Side-chain swaps in a minibinder against a Bacillus cereus group protein

The target was the group-specific protein from the Bacillus cereus group.

Target sequence: MIEGTLIISKTDIEYLEENWGIRSSEKKEYELFLPTEEVVKIVIDPCTSIMKASLYDGDRLLLEHNIQVEKDCLGILCFKLPLRKYEIKIVTEVRNSPK

Starting binder sequence: SSSSSRYLMLILKYEDGTYLVVIKIEDEEDAREVLRELRRLLGTEVIYYIRGGGPYVSARVTEEQADEVDAFIRYFFYIRNQ

Structure prediction before any mutation:
Amino acid sequence: MIEGTLIISKTDIEYLEENWGIRSSEKKEYELFLPTEEVVKIVIDPCTSIMKASLYDGDRLLLEHNIQVEKDCLGILCFKLPLRKYEIKIVTEVRNSPK
Amino acid sequence: SSSSSRYLMLILKYEDGTYLVVIKIEDEEDAREVLRELRRLLGTEVIYYIRGGGPYVSARVTEEQADEVDAFIRYFFYIRNQ
């Protein structure tokens, strides 16, 4: 079981909240480079309410997990992977004042 | 306006029960301080690297250490974003 914590900017949280369910909303994308050269890509689509977490080794997709996210649950995301090696739980903690 | 210091943190559990903590930190000065503090906290190898335009701090840790890092990182950035 693999757990992930994701903290994004307050500006991005405000954008996601304001654009939740709107068809023309822009997705928010994040990339994290692991020290072993794999890349974790995270895409949050407010239109569909889906967060997609993908792990790449170069161009090869190793795993992908989609999570249906409720607006009031933009903080903590947990997913179980069909592959035994990785399970990513993503947690957002941007509800604190940024000042 | 006051600048907020941002981070992204990912914790991956491996099959052997150890964890990889990967922290992308927007501000280089904060990243260096985090590196210093984590090396002191963990007593193990903590890796600093720059990829994709930003500094990273990473460490392979036990479950207990992963909890300690999680708590420290949340506190570190909470204080700086007051």
């Amino acid at each position: 079981m693999i757990e992930g914590t994701l903290i994004i900017s307050k500006t991005d949280i405000e954008y996601l909240e304001e654009n939740w369910g709107i068809r023309s909303s822009e997705k928010k994308e994040y990339e994290l480079f692991l020290p072993t050269e794999e890349v974790v890509k995270i895409v949050i689509d407010p239109c569909t309410s889906i967060m997609k977490a993908s792990l790449y080794d170069g161009d090869r997709l190793l795993l992908e997990h989609n999570i249906q996210v409720e607006k009031d649950c933009l903080g903590i995301l947990c997913f179980k992977l069909p592959l035994r090696k990785y399970e990513i739980k993503i947690v957002t903690e941007v509800r604190n004042s940024p000042k | 306006s006051s600048s907020s210091s941002r981070y992204l943190m990912l914790i991956l559990k491996y099959e052997d029960g150890t964890y990889l903590v990967v922290i992308k930190i927007e501000d280089e000065e904060d990243a260096r301080e985090v590196l210093r503090e984590l090396r002191r906290l963990l007593g193990t190898e903590v890796i600093y690297y720059i990829r994709g335009g930003g500094p990273y701090v990473s460490a392979r840790v036990t479950e207990e250490q992963a909890d300690e890092v999680d708590a420290f990182i949340r506190y570190f950035f909470y204080i700086r974003n007051q």

All structures and binding effects described here were predicted by computation, and none was measured.

Variant 1. The binder's swaps were L12->F and R74->M. L12, in strand 1, had packed against target L34 and I88, and R74, in helix 2, had formed a salt bridge with target E93. The predicted complex was looser than with the starting design, which remained the running best. No reliable pose emerged, so crowding by the ring and loss of the charge pair were both only possibilities.

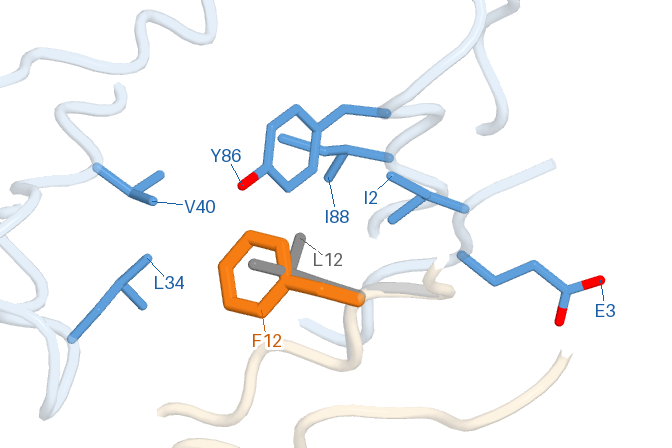
Binder L12->F, laid onto the earlier pose near target I2, L34 and I88, with the old side chain gray, the new one orange and target residues blue. Only one of the repeated predictions is pictured each time, with dashes for its possible hydrogen bonds; only those that persist from model to model count as bonds in the text.

Variant 2. This combined K24->R, Y56->E and Y78->S. Binder K24 had hydrogen-bonded to the backbone of target E31. Y56, in strand 4, had lain against target L32 and F33 and bonded to the F33 backbone, while Y78 had no lasting contact. After these swaps, the modelled binder held on far more loosely than the running best. It could not be placed with confidence. Putting a carboxylate where a ring had covered hydrophobic residues was a plausible cause.

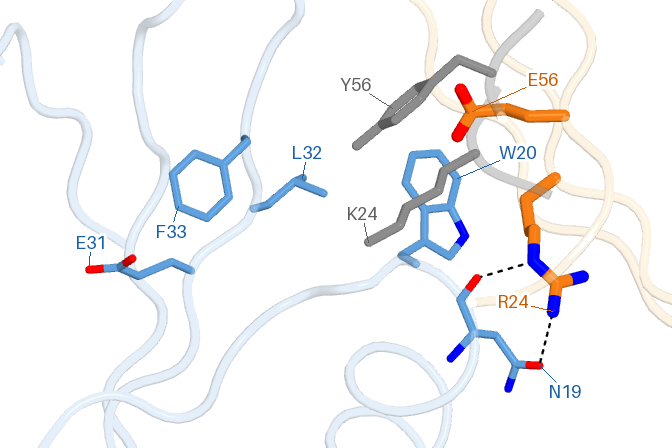
Binder Y56->E and K24->R near target E31, L32 and F33.

Variant 3. The swaps were G52->K, R60->W and V69->A. Binder G52, in a loop, had grazed target F33, while R60 in strand 4 and V69 in helix 2 had no steady partners. Set against the running best, the variant's predicted binding was far superior, and all three swaps were carried forward. K52 packed on target F33 and W60 on target V94, while A69 made no steady contact. The pose shifted: binder L10 reached target L32 and F79, and binder K13 paired backbones with target E3, though contacts with target I88 and Y86 were lost. Added hydrophobic burial probably helped, but no single swap could be credited.

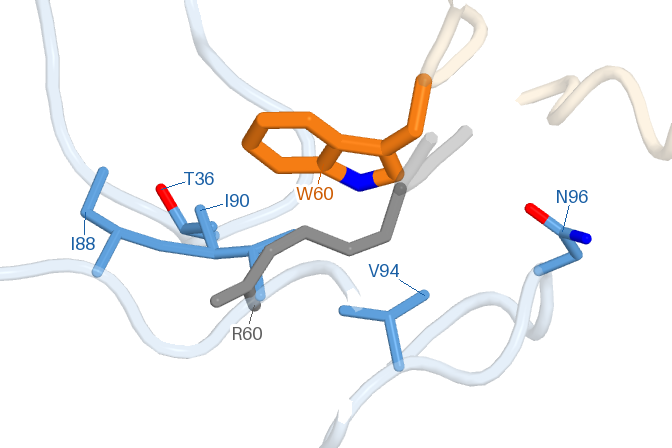
Binder R60->W near target I88, I90 and V94.

Variant 4. Here L12->F came with K52->R. Binder L12 now sat against target I2 and L34, and K52 against target F33. The pair appeared to impair predicted binding severely. R52 kept F33 and added a salt bridge to target E31, but the pose moved, F12 lost I2, and binder L10 lost target F79. The ring may have been too bulky for the leucine's site.

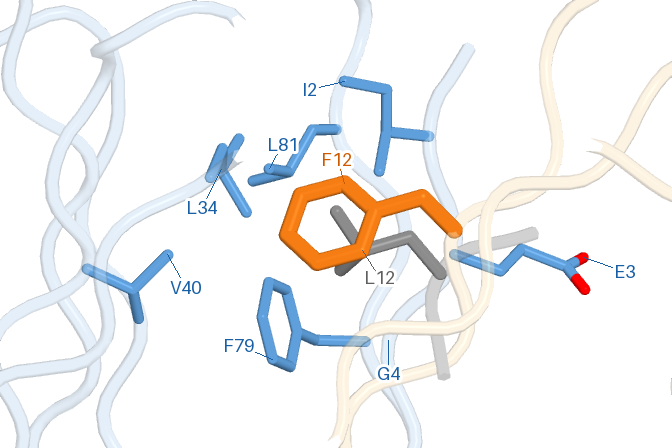
Binder L12->F among target I2, L34, V40 and F79.

Variant 5. The swaps were L12->H and Y56->I. Binder L12 had touched target I2 and L34, while Y56 had packed on target L32 and F33 and bonded to the backbone of E31 and F33. Computed binding went down sharply, and no trustworthy pose was found. Histidine is a polar ring for so greasy a site, and isoleucine lacks tyrosine's hydroxyl, so either could have been responsible.

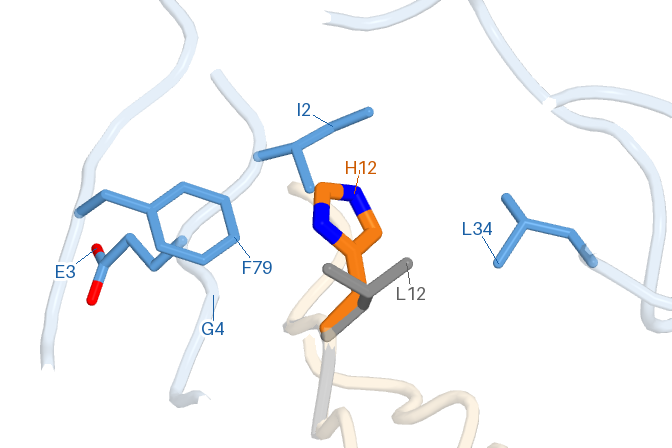
Binder L12->H, laid onto the earlier pose near target I2, L34 and F79.

Variant 6. This paired E15->F with I47->W. Binder E15, in the loop after strand 1, had packed on target M1 and hydrogen-bonded to its backbone. I47, in strand 3, had touched target P35. The complex was predicted to be much looser than with the running best. In a shifted pose, F15 packed and paired backbones with target E3, and W47 had no steady partner. Losing the hold on M1 may have let strand 1 slip.

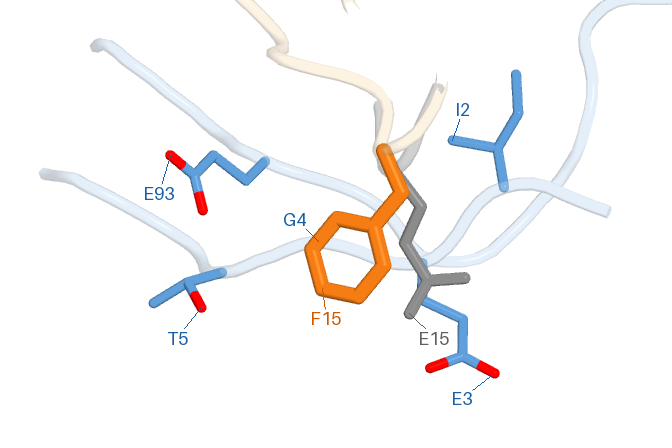
Binder E15->F near target I2, E3 and G4, with the old binder laid onto the new pose.

Variant 7. The swaps were R6->W and E15->G. Binder R6, in the loop before strand 1, had hydrogen-bonded to target S9 and formed a salt bridge with target D12, while E15 had held target M1. Afterwards, the modelled binder gripped far more loosely than the running best. W6 only brushed target W20, and G15 bonded to the backbone of target V94. Binder M9 lost its backbone pairing with target I7, and binder L8 and L10 lost packing. Removing polar anchors at both ends probably dislodged the strand.

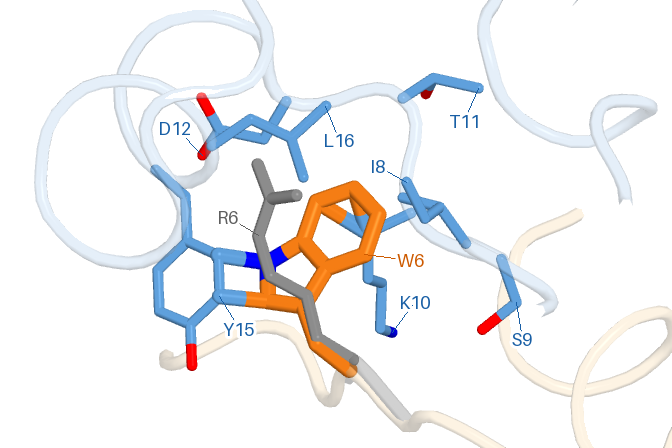
Binder R6->W near target S9 and D12, with the old binder laid onto the new pose.

Variant 8. This combined Y14->F and D70->L. Binder Y14, in strand 1, had packed on target I2, and D70, in helix 2, had no steady contact. Its predicted binding proved superior to the running best's, and both swaps were kept. F14 stayed on I2, L70 reached target I7, and binder R74 engaged target G75 and I76, although binder L10 left target L32. Both swaps removed polar groups beside hydrophobic target residues, so either might have helped.

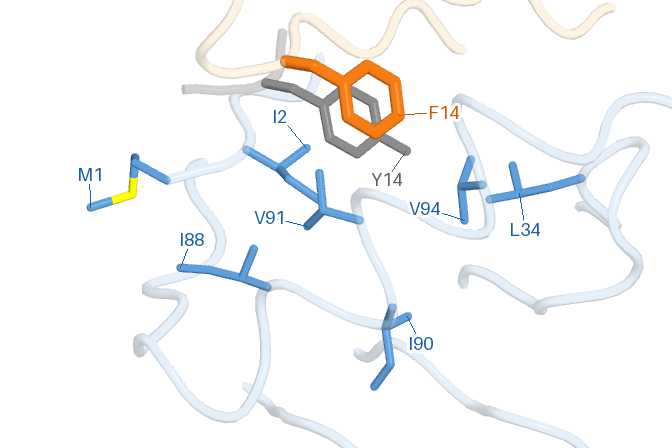
Binder Y14->F near target I2, I90 and V94.

Variant 9. The swaps were M9->Y, K52->R and W60->K. Binder M9, in strand 1, had packed and paired backbones with target I7, K52 had touched target F33, and W60 had covered target V94. Together they appeared to weaken modelled binding greatly. Y9 kept its I7 contacts and R52 again bridged to target E31, but K60 lay beside the like charge of target R95, and binder R74 lost its partners. Trading hydrophobic packing for repulsion was one likely cost.

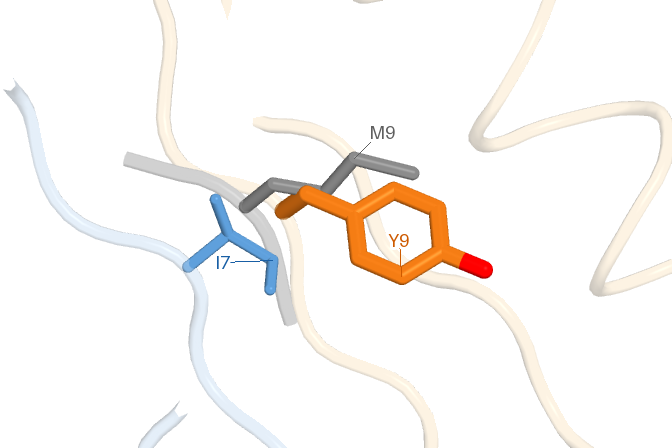
Binder M9->Y beside target I7.

Variant 10. The only swap was F14->Q, at the binder residue that had packed on target I2. Predicted binding fell steeply. Q14 hardly reached I2, and neighbouring binder E15 stopped packing on target M1. Because the swap stood alone, it offered good evidence that a polar amide could not replace the hydrophobic surface at this position.

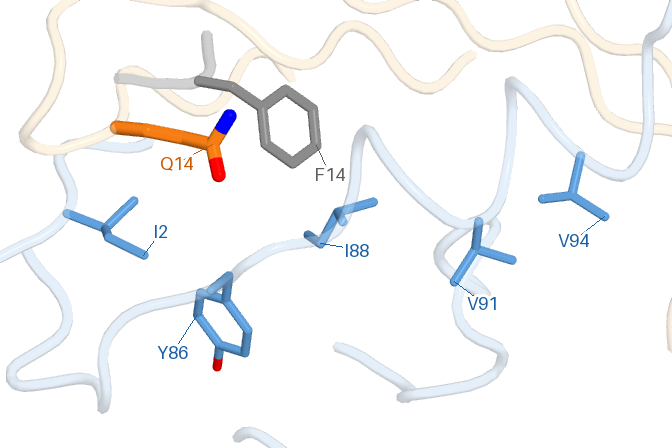
Binder F14->Q near target I2, V91 and V94.

Variant 11. The single swap M9->W changed the binder residue that had lain against target I7 and paired with its backbone. The computed complex was far looser than with the running best, and no dependable pose emerged. As tyrosine had also appeared here in a poor variant, the site may have suited a slim, flexible side chain better than a large ring.

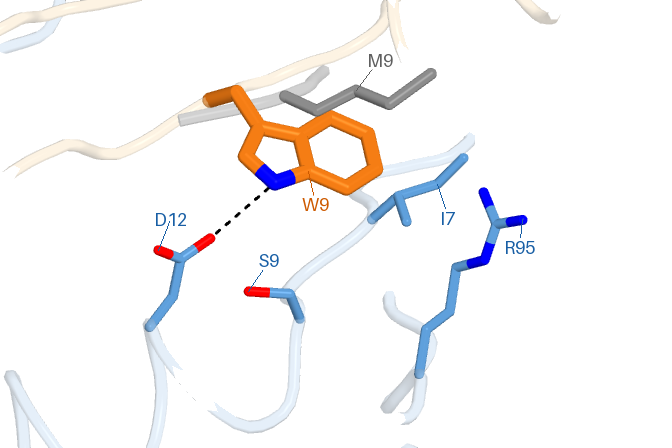
Binder M9->W near target I7, S9 and D12.

Variant 12. The swaps were K13->R and R51->H. Binder K13, in strand 1, had paired backbones with target E3, and loop residue R51 had packed on target F33. The modelled binder then held on about as tightly as the running best, which was retained. R13 kept the pairing and added a salt bridge to E3, while H51 stayed on F33. An exposed charge pair may have gained little over contact with water.

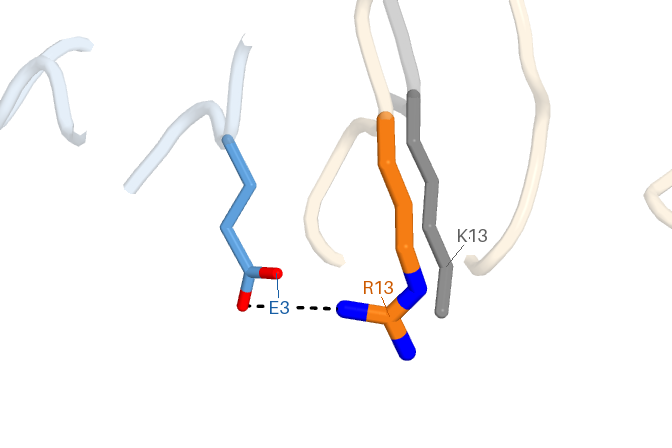
Binder K13->R beside target E3.

Variant 13. This combined K13->L, T18->W and K52->L. Binder K13 had paired with target E3, T18 in strand 2 had grazed target R95, and K52 had packed on target F33. Against the running best, predicted binding was far inferior. L13 and L52 kept those partners, but W18 found none, the pose shifted, and binder R74 lost target G75 and I76. The contacts did not reveal which swap was responsible.

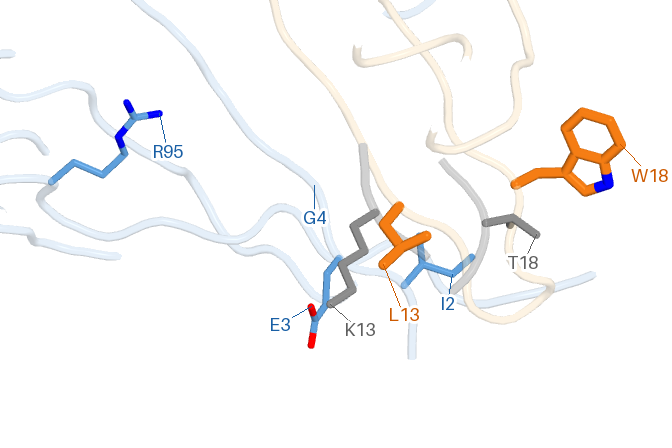
Binder K13->L and T18->W near target E3 and R95.

Variant 14. The swaps were Y7->W and W60->F. Binder Y7, in strand 1, had packed on target I7, and W60 on target V94. They appeared to have no real effect on predicted binding and were not kept. W7 remained on I7, while F60 moved to target I90 and V91. Both positions seemed to accept a different aromatic ring.

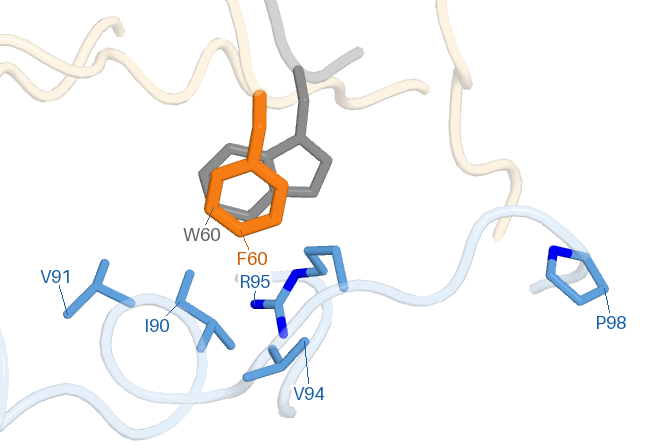
Binder W60->F near target I90, V91 and V94.

Variant 15. This brought together R6->S, F14->L and I47->L. Binder R6 had bridged to target D12, F14 had packed on target I2, and I47 had skimmed target P35. Computed binding stayed put, as did the running best. S6 lost the bridge, L14 packed on target V94, and L47 on P35. Unless gains masked losses, the bridge was dispensable, and position 14 needed hydrophobicity more than a ring.

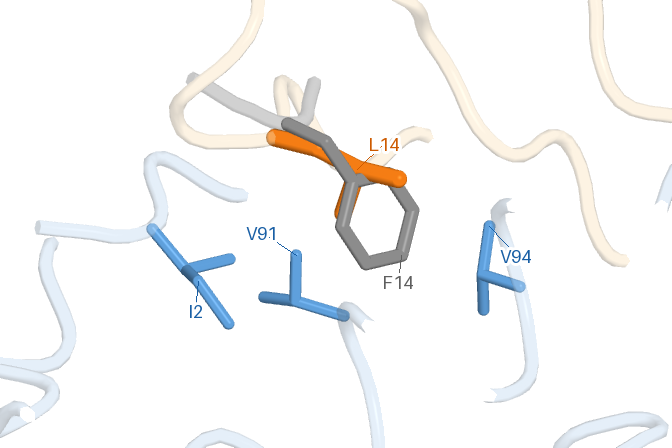
Binder F14->L near target I2, V91 and V94.

Variant 16. The swaps were Y7->Q, L12->Y and I47->V. Binder Y7 had packed on target I7, L12 on target I2 and L34, and I47 had lightly touched target P35. The predicted complex was much looser than with the running best. Q7 made only glancing contacts and V47 no steady ones. Y12 reached target E3, G4, V40, F79 and L83, but binder F14 lost target I2 and binder E15 its bond to target M1. A ring at 12 may have displaced its neighbours.

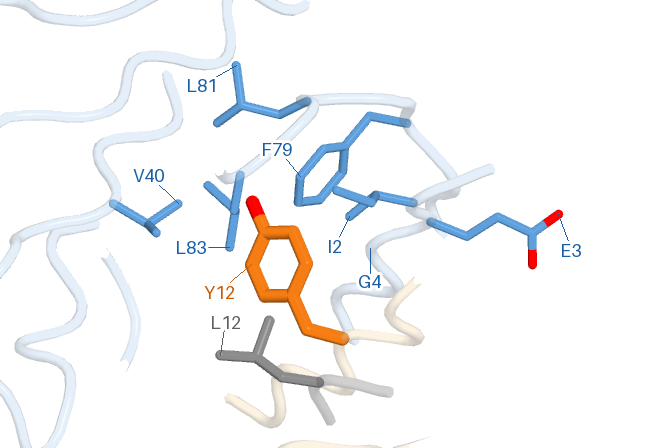
Binder L12->Y among target I2, V40, F79 and L83.

Variant 17. This combined L20->F, I47->S and Y56->G. Binder L20, in strand 2, had packed on target P35, which I47 had brushed, and Y56 had engaged target E31, L32 and F33. The modelled binder held on far more loosely than the running best. F20 touched target L34 and P35, but S47 and G56 had no steady partners, and binder Y49 lost its backbone bond to target F33 and its packing on L34 and P35. Losing both tyrosines' contacts probably outweighed the gains.

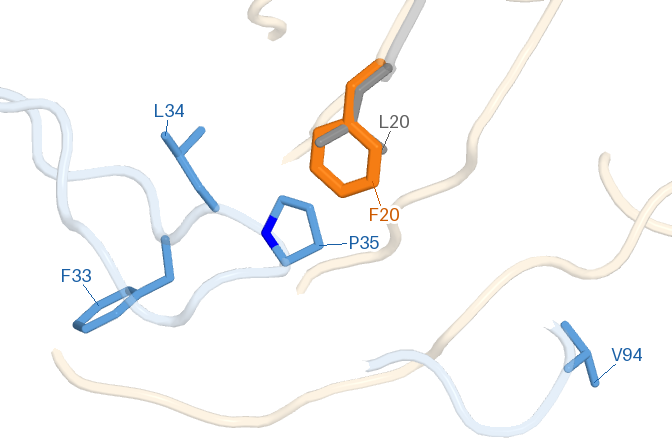
Binder L20->F near target F33, L34 and P35.

Variant 18. The lone swap was L8->A, in strand 1, where the binder's leucine had packed on target I8, Y30 and L32. Its predicted binding was superior to the running best's, and it was kept. A8 touched only Y30, but binder Y7 gained packing on target I8 and backbone hydrogen bonding with target S9. The smaller side chain probably let the strands draw closer, extending their pairing.

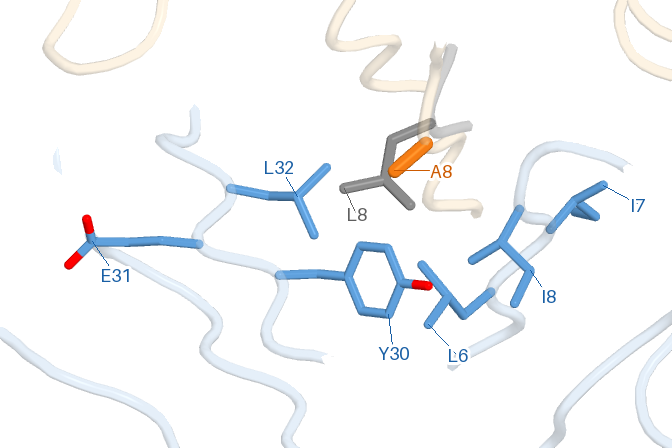
Binder L8->A near target I8, Y30 and L32.

Variant 18 was the best design overall, with predicted binding far better than the start and a confidently modelled interface. It carried L8->A, Y14->F, G52->K, R60->W, V69->A and D70->L.

Final binder sequence: SSSSSRYAMLILKFEDGTYLVVIKIEDEEDAREVLRELRRLLGTEVIYYIRKGGPYVSAWVTEEQADEALAFIRYFFYIRNQ

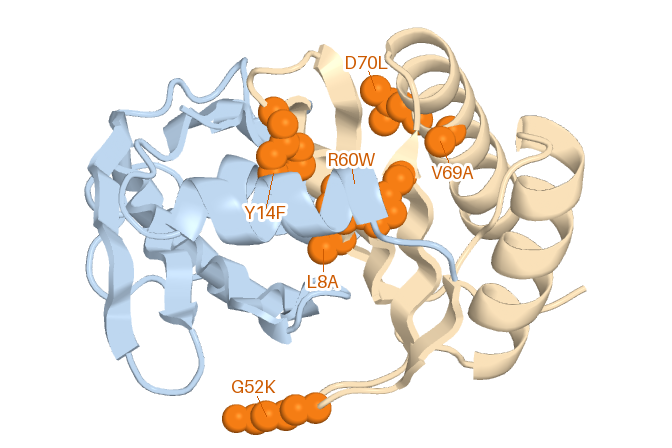
The final complex, with the target pale blue, the binder pale orange and side chains differing from the start as orange spheres.

The predictions favored a binder that laid strand 1 along the target's N-terminal strand, with binder positions 7, 9, 11 and 13 pairing backbones with target S9, I7, T5 and E3. Along that strand they favored an aromatic at 7, a small residue at 8, methionine at 9, leucine at 12 and a hydrophobic residue at 14, followed by E15 holding target M1. Binder L10, never varied, packed on target L32, V40 and F79.

Beside it, the favored designs covered the target's E31 to P35 stretch with binder Y49 and Y56, which combined ring packing with hydrogen bonds to the backbone, supported by L20 and K52. They also placed an aromatic at binder 60 against the target's I90 to V94 helix, and leucine at 70 on target I7.

The clearest things to avoid were tryptophan at binder 9 and glutamine at 14, each tested alone. Rings at 12, lysine at 60 and replacements of E15, K52 or Y56 were also disfavored, though only in combination with other swaps. Extra salt bridges brought no evident predicted gain, and the models seemed to reward a close fit along the paired strands more than added bulk.